Designing a minibinder for an NADH:ubiquinone oxidoreductase intermediate-associated protein 30 domain

Arginine-rich loops pose an awkward problem for a binder. Their charges need water or polar partners, yet the leucines and aromatic rings among them are best covered by something greasy. This site mixes both kinds of chemistry, with a hydrophobic helix nearby. It belongs to an NADH:ubiquinone oxidoreductase intermediate-associated protein 30 domain-containing protein from the leotiomyceta fungi. All structures and binding effects here come from computation, with no experimental measurement.

Target sequence: MVHPIQEQLYLFGGTKPWDATQWTAVDDRVRGGASQSYLLVSPPNSTGHFTGSLDIKTLGGAGFASQKTVFTPALDLSSYEGLAVEIQTANTKTYTLILKDGEDLPKRPDGRLQSTVSWEYDFALKEGDHDVRVVVPWAELKPTYRGRPKDDAEPLDLSKLRNLSIMMRSHFGEQEGDINLTIRSIAAYRFRDGDDESDSEDEVEKEKGSVQDRKPERAGRSWYDCFLDMFRGWR

Starting binder: MSEAQKLAKILLEFLEENEEGMDFDDEFFFELAYQLFQKAKEEGIFDFDDEDFLSFLDEFEDLAEALEAIAEAVLEAEE

Co-folded model of the target and the binder:
Amino acid sequence: MVHPIQEQLYLFGGTKPWDATQWTAVDDRVRGGASQSYLLVSPPNSTGHFTGSLDIKTLGGAGFASQKTVFTPALDLSSYEGLAVEIQTANTKTYTLILKDGEDLPKRPDGRLQSTVSWEYDFALKEGDHDVRVVVPWAELKPTYRGRPKDDAEPLDLSKLRNLSIMMRSHFGEQEGDINLTIRSIAAYRFRDGDDESDSEDEVEKEKGSVQDRKPERAGRSWYDCFLDMFRGWR
Amino acid sequence: MSEAQKLAKILLEFLEENEEGMDFDDEFFFELAYQLFQKAKEEGIFDFDDEDFLSFLDEFEDLAEALEAIAEAVLEAEE
Repeated sequence: MVHPIQEQLYLFGGTKPWDATQWTAVDDRVRGGASQSYLLVSPPNSTGHFTGSLDIKTLGGAGFASQKTVFTPALDLSSYEGLAVEIQTANTKTYTLILKDGEDLPKRPDGRLQSTVSWEYDFALKEGDHDVRVVVPWAELKPTYRGRPKDDAEPLDLSKLRNLSIMMRSHFGEQEGDINLTIRSIAAYRFRDGDDESDSEDEVEKEKGSVQDRKPERAGRSWYDCFLDMFRGWR
Repeated sequence: MSEAQKLAKILLEFLEENEEGMDFDDEFFFELAYQLFQKAKEEGIFDFDDEDFLSFLDEFEDLAEALEAIAEAVLEAEE
């Protein structure tokens, strides 16, 4: 019997050689800061190696390091079902894929970018794993805004994907140190005609690192004025 | 300077040097603000709990602005 055929559009790796110039480090570097990341491309451009070091001590217990690629023009993946990341090797750290959609909002008067919702997926390999395929259905991306879950976010606009980031972050001091993730490919996938085997939920048998248990947001407080007065009272 | 005040100074310099390309509402900036708040609380500079901190963050357009406000208050709390 013919099974559904998986089609892939390679974004990096596979039929689309890795190109380090498409990736930019976005790290927590400061004067004296120490987090630093790289995306190194192996000969013959067959893998991307996210590597470096995450420091949490310089900034008081927090840190992040990331590699960001910007889609120009915006990428339309609306006919696909998710991303597939083929990992050659990695350490056991938790890594985060982050997608953003739409356009940048107008800059603030002070020149800063306005925040937009981030669509995130955490994953980690087990010790000894290699050649692991991490499948990320669009529905498993979690929206965040202002450091907290944003469950009421508008759906991700798959027709206007703006950028993709790969990140290692401290998760409130839970991890630090070596960044080591070697990726063979990142592709969009879909199944043709006749649907796939039973349910896509069957992929949940893979172990996933999740940090969705972060603290919830708060209701506003009538004593905000007292809090602000405390700041001013120290003047 | 106290340890909270040293950290506040470092974080203000970080924000000035790392403005481009940063998502100022990312979880990282939430974590920075919380760590500074906790350190200042341990030193007696602040007397508010975590719920009050979260409510304070919502008064700002982004987390970097909130972090700047906390850091400035910490630096001014030498009295």

The binder is a 79-residue, four-helix design. Each trial edits the template, meaning the best design so far, and is judged against it.

Trial 1. I45V/L57Q/D58E is predicted to bind much more weakly. In the template, helix 3 holds a target loop: the binder's L57 backbone hydrogen-bonds to target R146, and D58 forms a salt bridge with target R148. Loop residue I45 has no lasting contact. The variant cannot be placed reliably on the target, so its contacts offer no explanation. The starting design remains the template.

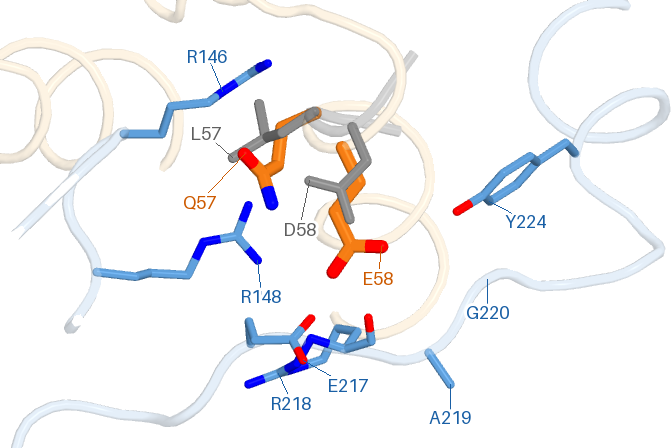
D58E and L57Q near target R146 and R148, overlaid on the earlier pose, with old side chains gray, new ones orange and target residues blue. Here and below, any dashes link polar atoms that lie close in one sampled model; a bond that most other predictions lack is treated as absent in the text.

Trial 2. F30Y/L57W is predicted to bind much more tightly. On helix 2, Y30 lies against target R148 and F172 as phenylalanine did, though it leaves G147. On helix 3, W57 keeps its backbone bond to target R146 and adds one to that arginine's backbone. Tryptophan's ring NH can donate a hydrogen bond where leucine's side chain cannot, a plausible advantage, although neither edit is tested alone. Both enter the template.

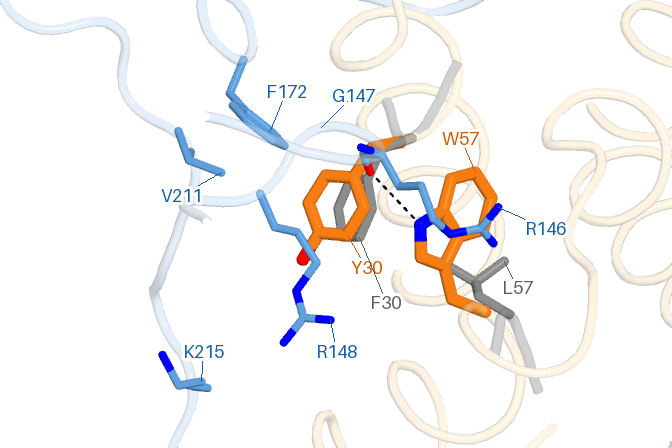
F30Y and L57W with target R146, G147, R148 and F172.

Trial 3. D23V/Q35K/E59D is predicted to be deleterious. The binder's loop residue D23 pairs with target K68 and touches V26 and L105, whereas uncharged V23 lies against target E217. Position 35 on helix 2 moves from target G61 to F231, and position 59 on helix 3 goes from grazing target L228 to contacting R31 and F64. The whole binder has docked differently, so these are more than local effects. The edits are dropped.

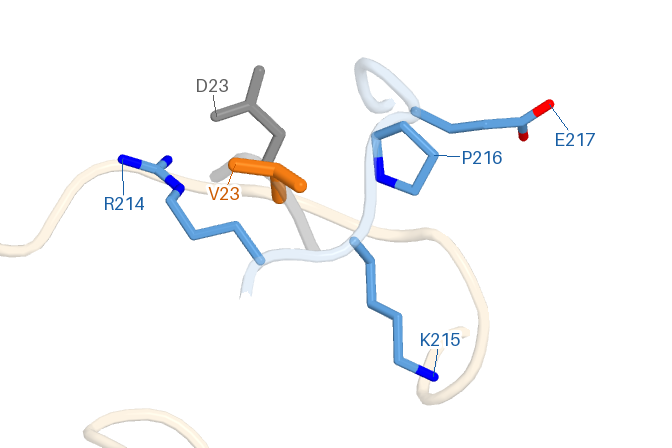
D23V near target P216 and E217, with the old binder overlaid on the new pose.

Trial 4. Y30F/L54Y/L63S is predicted to be beneficial. Restored F30 still meets target R148 and F172, suggesting that the hydroxyl is dispensable. Y54 on helix 3 rests on target R148 as leucine did, now offering a flat ring to the arginine. At the start of helix 4, S63 replaces leucine's packing against target R146 with a hydrogen bond. Either change could help, and all three edits are carried forward.

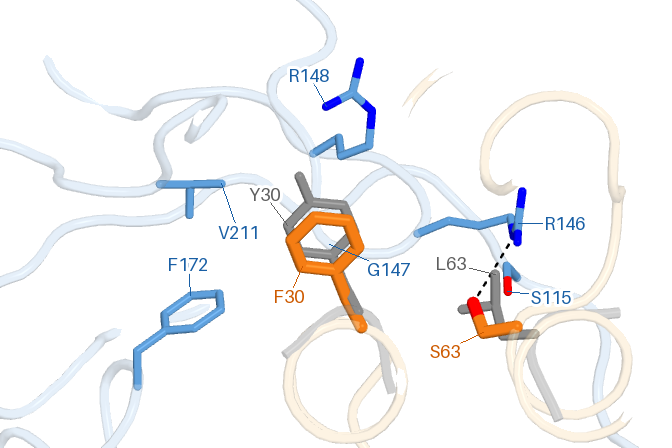
Y30F and L63S with target R146, R148 and F172.

Trial 5. With F24L/F48E/E51D, the binder is predicted to bind more weakly. L24 preserves the first loop's contact with target F64, while D51 on helix 3 only grazes target P216, where glutamate rested. The clearest loss is in the second loop, where F48 lies against W223 and F227 of the target helix and E48 finds no stable partner. A carboxylate is probably a poor match for those rings. The template stands.

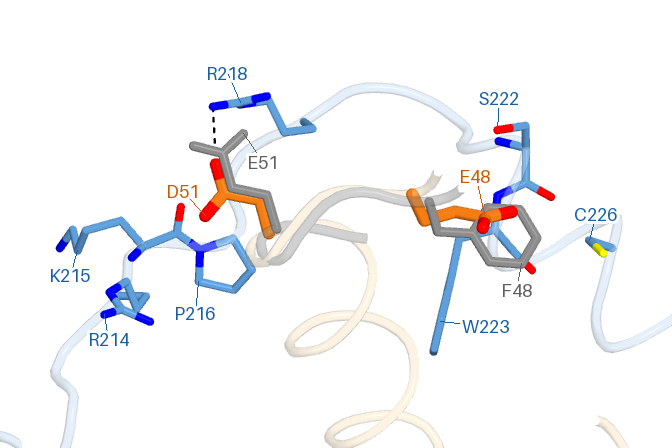
F48E and E51D with target P216, W223 and C226.

Trial 6. D25S/F56D/E68R/E72D is predicted to be strongly deleterious. In the first loop, S25 still touches target F64 but gives up M167 and the salt bridge to R169. On helix 3, F56 fits against target W223, Y224 and F227; D56 hydrogen-bonds to W223 and touches S222 but leaves the other rings. On helix 4, R68 loses a faint contact with target R112, and D72 leaves target F231 and W234. These losses may add up, and none of the edits is kept.

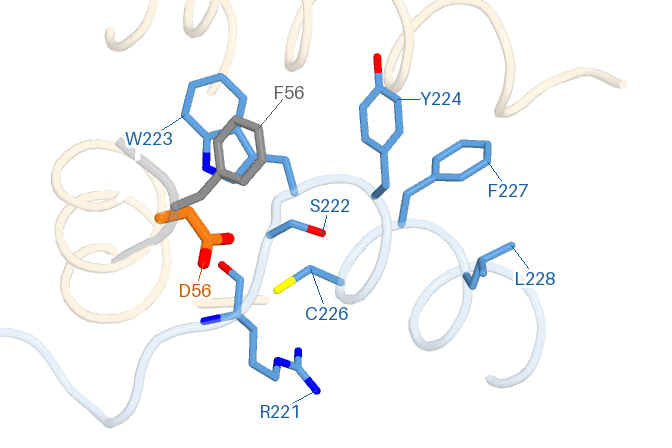
F56D with target S222, W223, Y224 and F227.

Trial 7. The pair F28L/E59A is predicted to bind much more weakly. From helix 2, the binder's F28 spans target D28, L59, A62, G63 and F64. The smaller leucine no longer reaches L59 or A62, suggesting that this hollow needs a full ring. However, A59 on helix 3 also forfeits a salt bridge to target R221 and contact with Y224, so the cost may be shared. The template is unchanged.

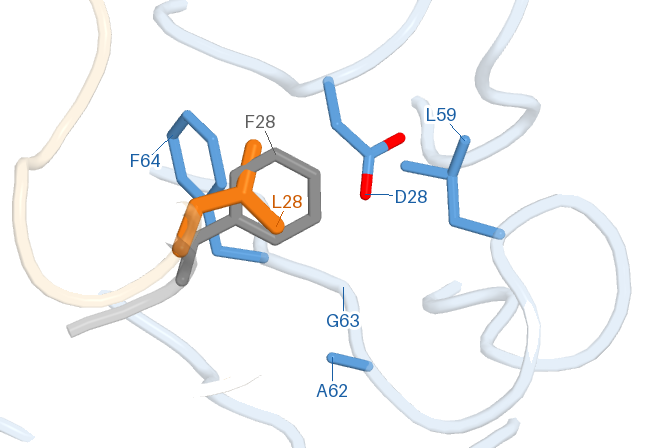
F28L with target D28, L59, A62, G63 and F64.

Trial 8. F14W/Q35R/Y54F/E61D is predicted to be strongly deleterious. W14 on helix 1 retains target V30 and L59, and F54 stays on target R148. R35 shifts glutamine's hydrogen bond from the backbone of target G61 to that of G60. In the third loop, D61 even gains a salt bridge to target R108, where glutamate only skimmed the surface. These contacts do not explain so large a drop, and the variant is set aside.

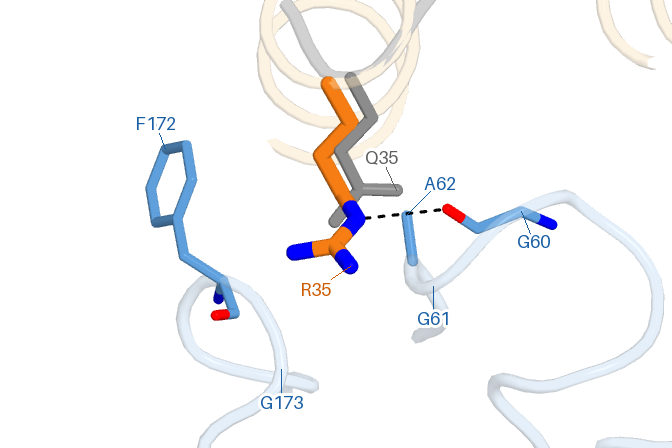
Q35R with target G60, G61 and A62.

Trial 9. Much weaker binding is predicted for I10L/D23E/L32V/Q35Y. L10 on helix 1 makes firmer contact with target L59, but the shorter V32 on helix 2 loses that leucine and keeps only A62. E23 switches its salt bridge from target K68 to K100. Bulky Y35 reaches target A62 and F172, bonding to the backbone of F172 and G173 in place of G61. The binder shifts and its Y34 leaves target F172, so the new contacts may come at the expense of overall fit. The edits are discarded.

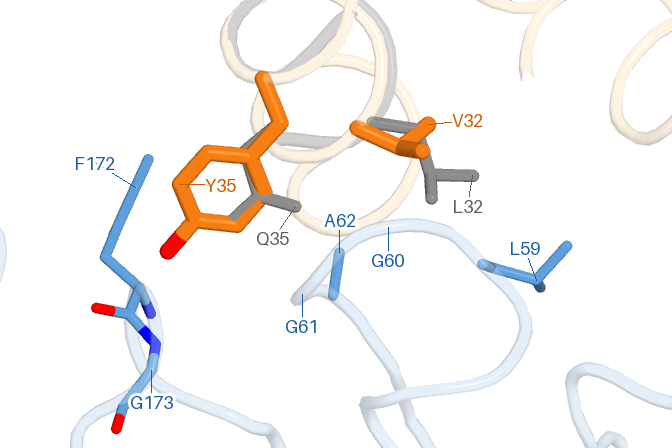
Q35Y and L32V with target L59, G61, A62 and F172, with the old binder overlaid on the new pose.

Trial 10. L11Y/N18H is predicted to bind more weakly. Y11 on helix 1 keeps leucine's contact with target L59 and adds a hydrogen bond to its backbone. In the following loop, H18 bonds to the backbone of target R29, which asparagine hardly reaches. Elsewhere, binder residues D23, Q35 and F56 each lose some packing, which may outweigh the new bonds. The template stays.

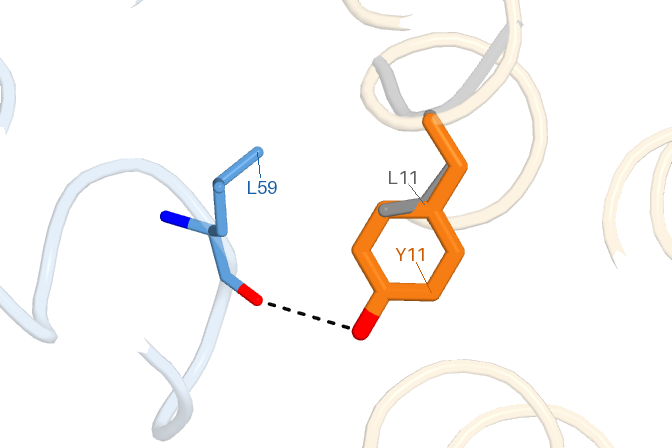
L11Y beside target L59, with the old binder overlaid on the new pose.

Trial 11. M22N/Y34K is predicted to be deleterious. Loop position 22 is marginal either way: methionine brushes target R112 and L113, and asparagine only L113. On helix 2, K34 still touches target F172, but a flexible, charged chain probably covers that ring less well than tyrosine does. The binder's F56 and E59 also lose target Y224. The pair is not adopted.

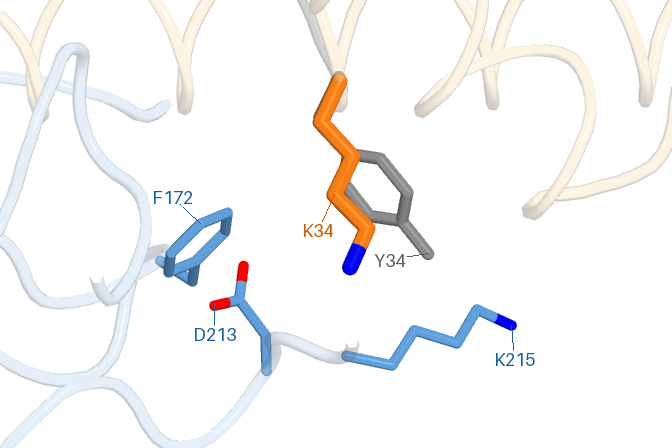
Y34K with target F172, D213 and K215.

Trial 12. The F48K/D49V variant is predicted to bind more weakly. Loop position 49 makes no lasting contact with either side chain. K48, like E48 before it, abandons target W223 and F227; the binder shifts and helix 3 loses contacts with the same target helix. Since variants with either charge at 48 fare worse, the missing hydrophobic ring is the likeliest common cause. Neither edit is retained.

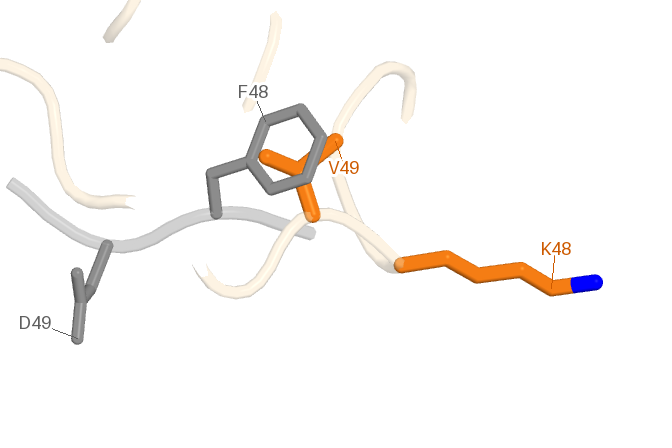
F48K and D49V, with the old binder overlaid on the new pose and no target residue close enough to draw.

Trial 13. L7M/D25N/E51V/E59D is predicted to be strongly deleterious. M7 on helix 1 settles on target G60, which leucine only brushes, and V51 keeps target P216. N25 resembles aspartate in shape but lacks its charge, and loses target F64 and the R169 salt bridge. Shorter D59 trades target R221 and Y224 for W223. As in trial 6, neutralizing position 25 accompanies a large drop, hinting that the bridge matters. The template holds.

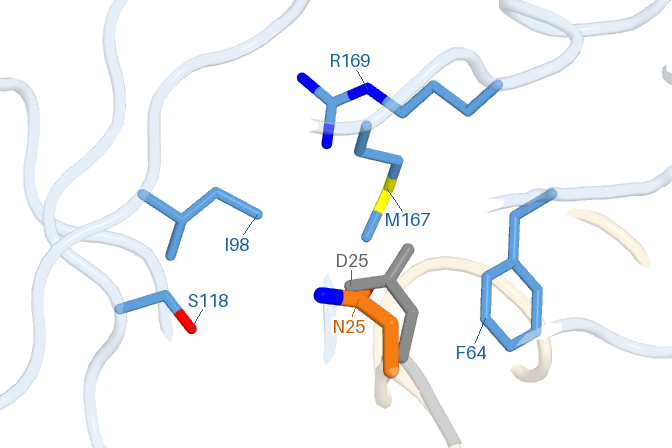
D25N with target F64, M167 and R169.

Trial 14. For F24H/E51N, the prediction is much weaker binding. The binder's F24 sits against target F64, while the more polar H24 only skims that ring, V26 and L113. N51 leaves target P216 and barely reaches D213. The binder shifts, with F48 and F56 losing target W223. Position 24 may need a nonpolar side chain, although the edit at 51 could contribute too. Both are dropped.

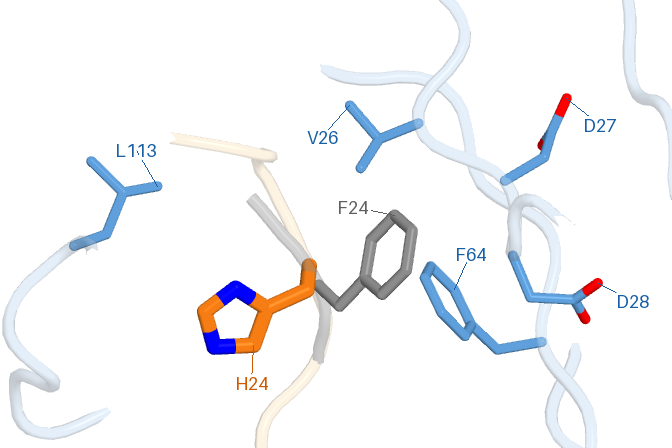
F24H with target V26, F64 and L113.

Trial 15. E19D/E20K/E31R is predicted to bind much more weakly. The binder's loop residues E19 and E20 have little or no contact with the target. E31 on helix 2, by contrast, nestles against target A62, H171 and F172, hydrogen-bonding to S170 and the backbone of H171 and F172. Arginine is a longer, positive hydrogen-bond donor and probably cannot replace this acceptor. No reliable pose emerges to check that idea, and the template is kept.

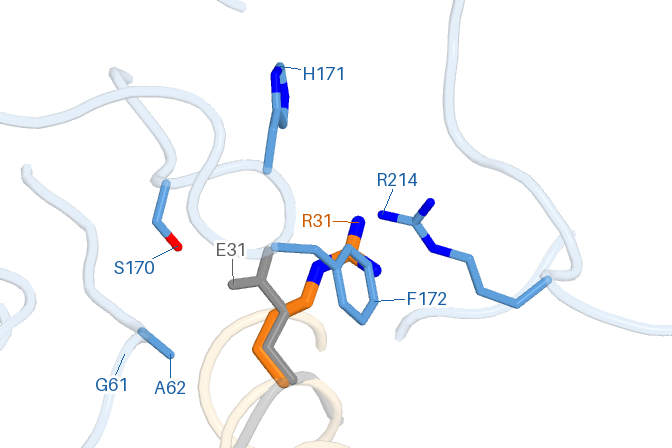
E31R near target S170, H171 and F172, with the variant overlaid on the earlier pose.

Trial 16. M22N/D23E/D52A/A64F is predicted to bind more tightly. N22 remains peripheral, and E23 keeps target L113 and the K68 salt bridge while leaving V26. A52 on helix 3 gives up target W223 and a salt bridge to R218. On helix 4, the binder's new F64 offers target R112 a broad ring in place of a methyl group. Binder residues F46 and F56 also gain target F231. Either gain could help, but no edit is isolated. All four enter the template, including M22N and D23E, which appear in weaker combinations earlier.

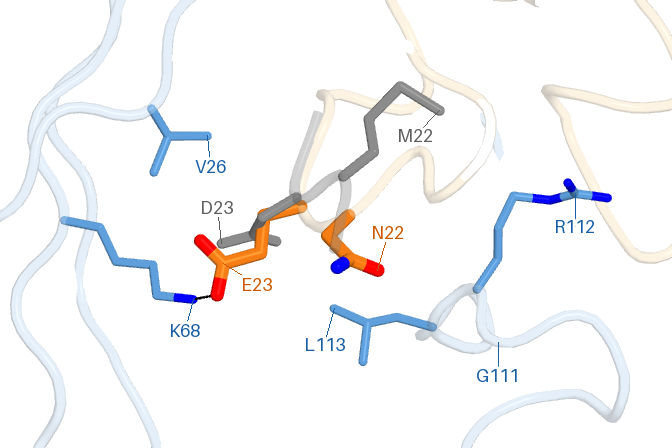
D23E and M22N with target V26, K68, R112 and L113.

The design from trial 16 is the best overall. It carries M22N/D23E/D52A/L54Y/L57W/L63S/A64F relative to the start and is predicted to bind much more tightly, with a confidently modelled interface.

Final binder: MSEAQKLAKILLEFLEENEEGNEFDDEFFFELAYQLFQKAKEEGIFDFDDEAFYSFWDEFEDSFEALEAIAEAVLEAEE

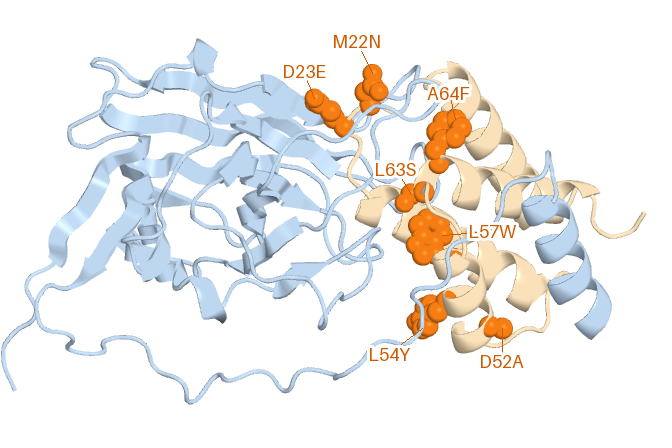
The final complex, with the target pale blue, the binder pale orange and side chains that differ from the start as orange spheres.

What does this target want? Because every trial combines edits, single-position preferences are inferences. The predictions favor a hydrophobic center, with binder L11, F14, F24, F28 and L32 covering the patch around target L59, A62 and F64. They also favor rings at binder 30 and 34 against target F172, and at 46, 48 and 56 against the target helix bearing F227, M230 and F231.

Around these, the predictions favor well-placed acids: binder 23 for target K68, 25 and 27 for R169, 58 for R148, and 62 and 65 for R108 and R112. Binder E31 and Q35 supply hydrogen bonds to target loops. The best design also lays Y54, W57 and F64 against target arginines and offers R146 a serine at 63.

The predictions argue against charge at binder 48 or 56, smaller side chains at 28 or 32, a polar ring at 24, a neutral residue at 25 and a positive one at 31. Extra hydrogen bonds or salt bridges are no guarantee of tighter predicted binding, especially when the surrounding packing is lost.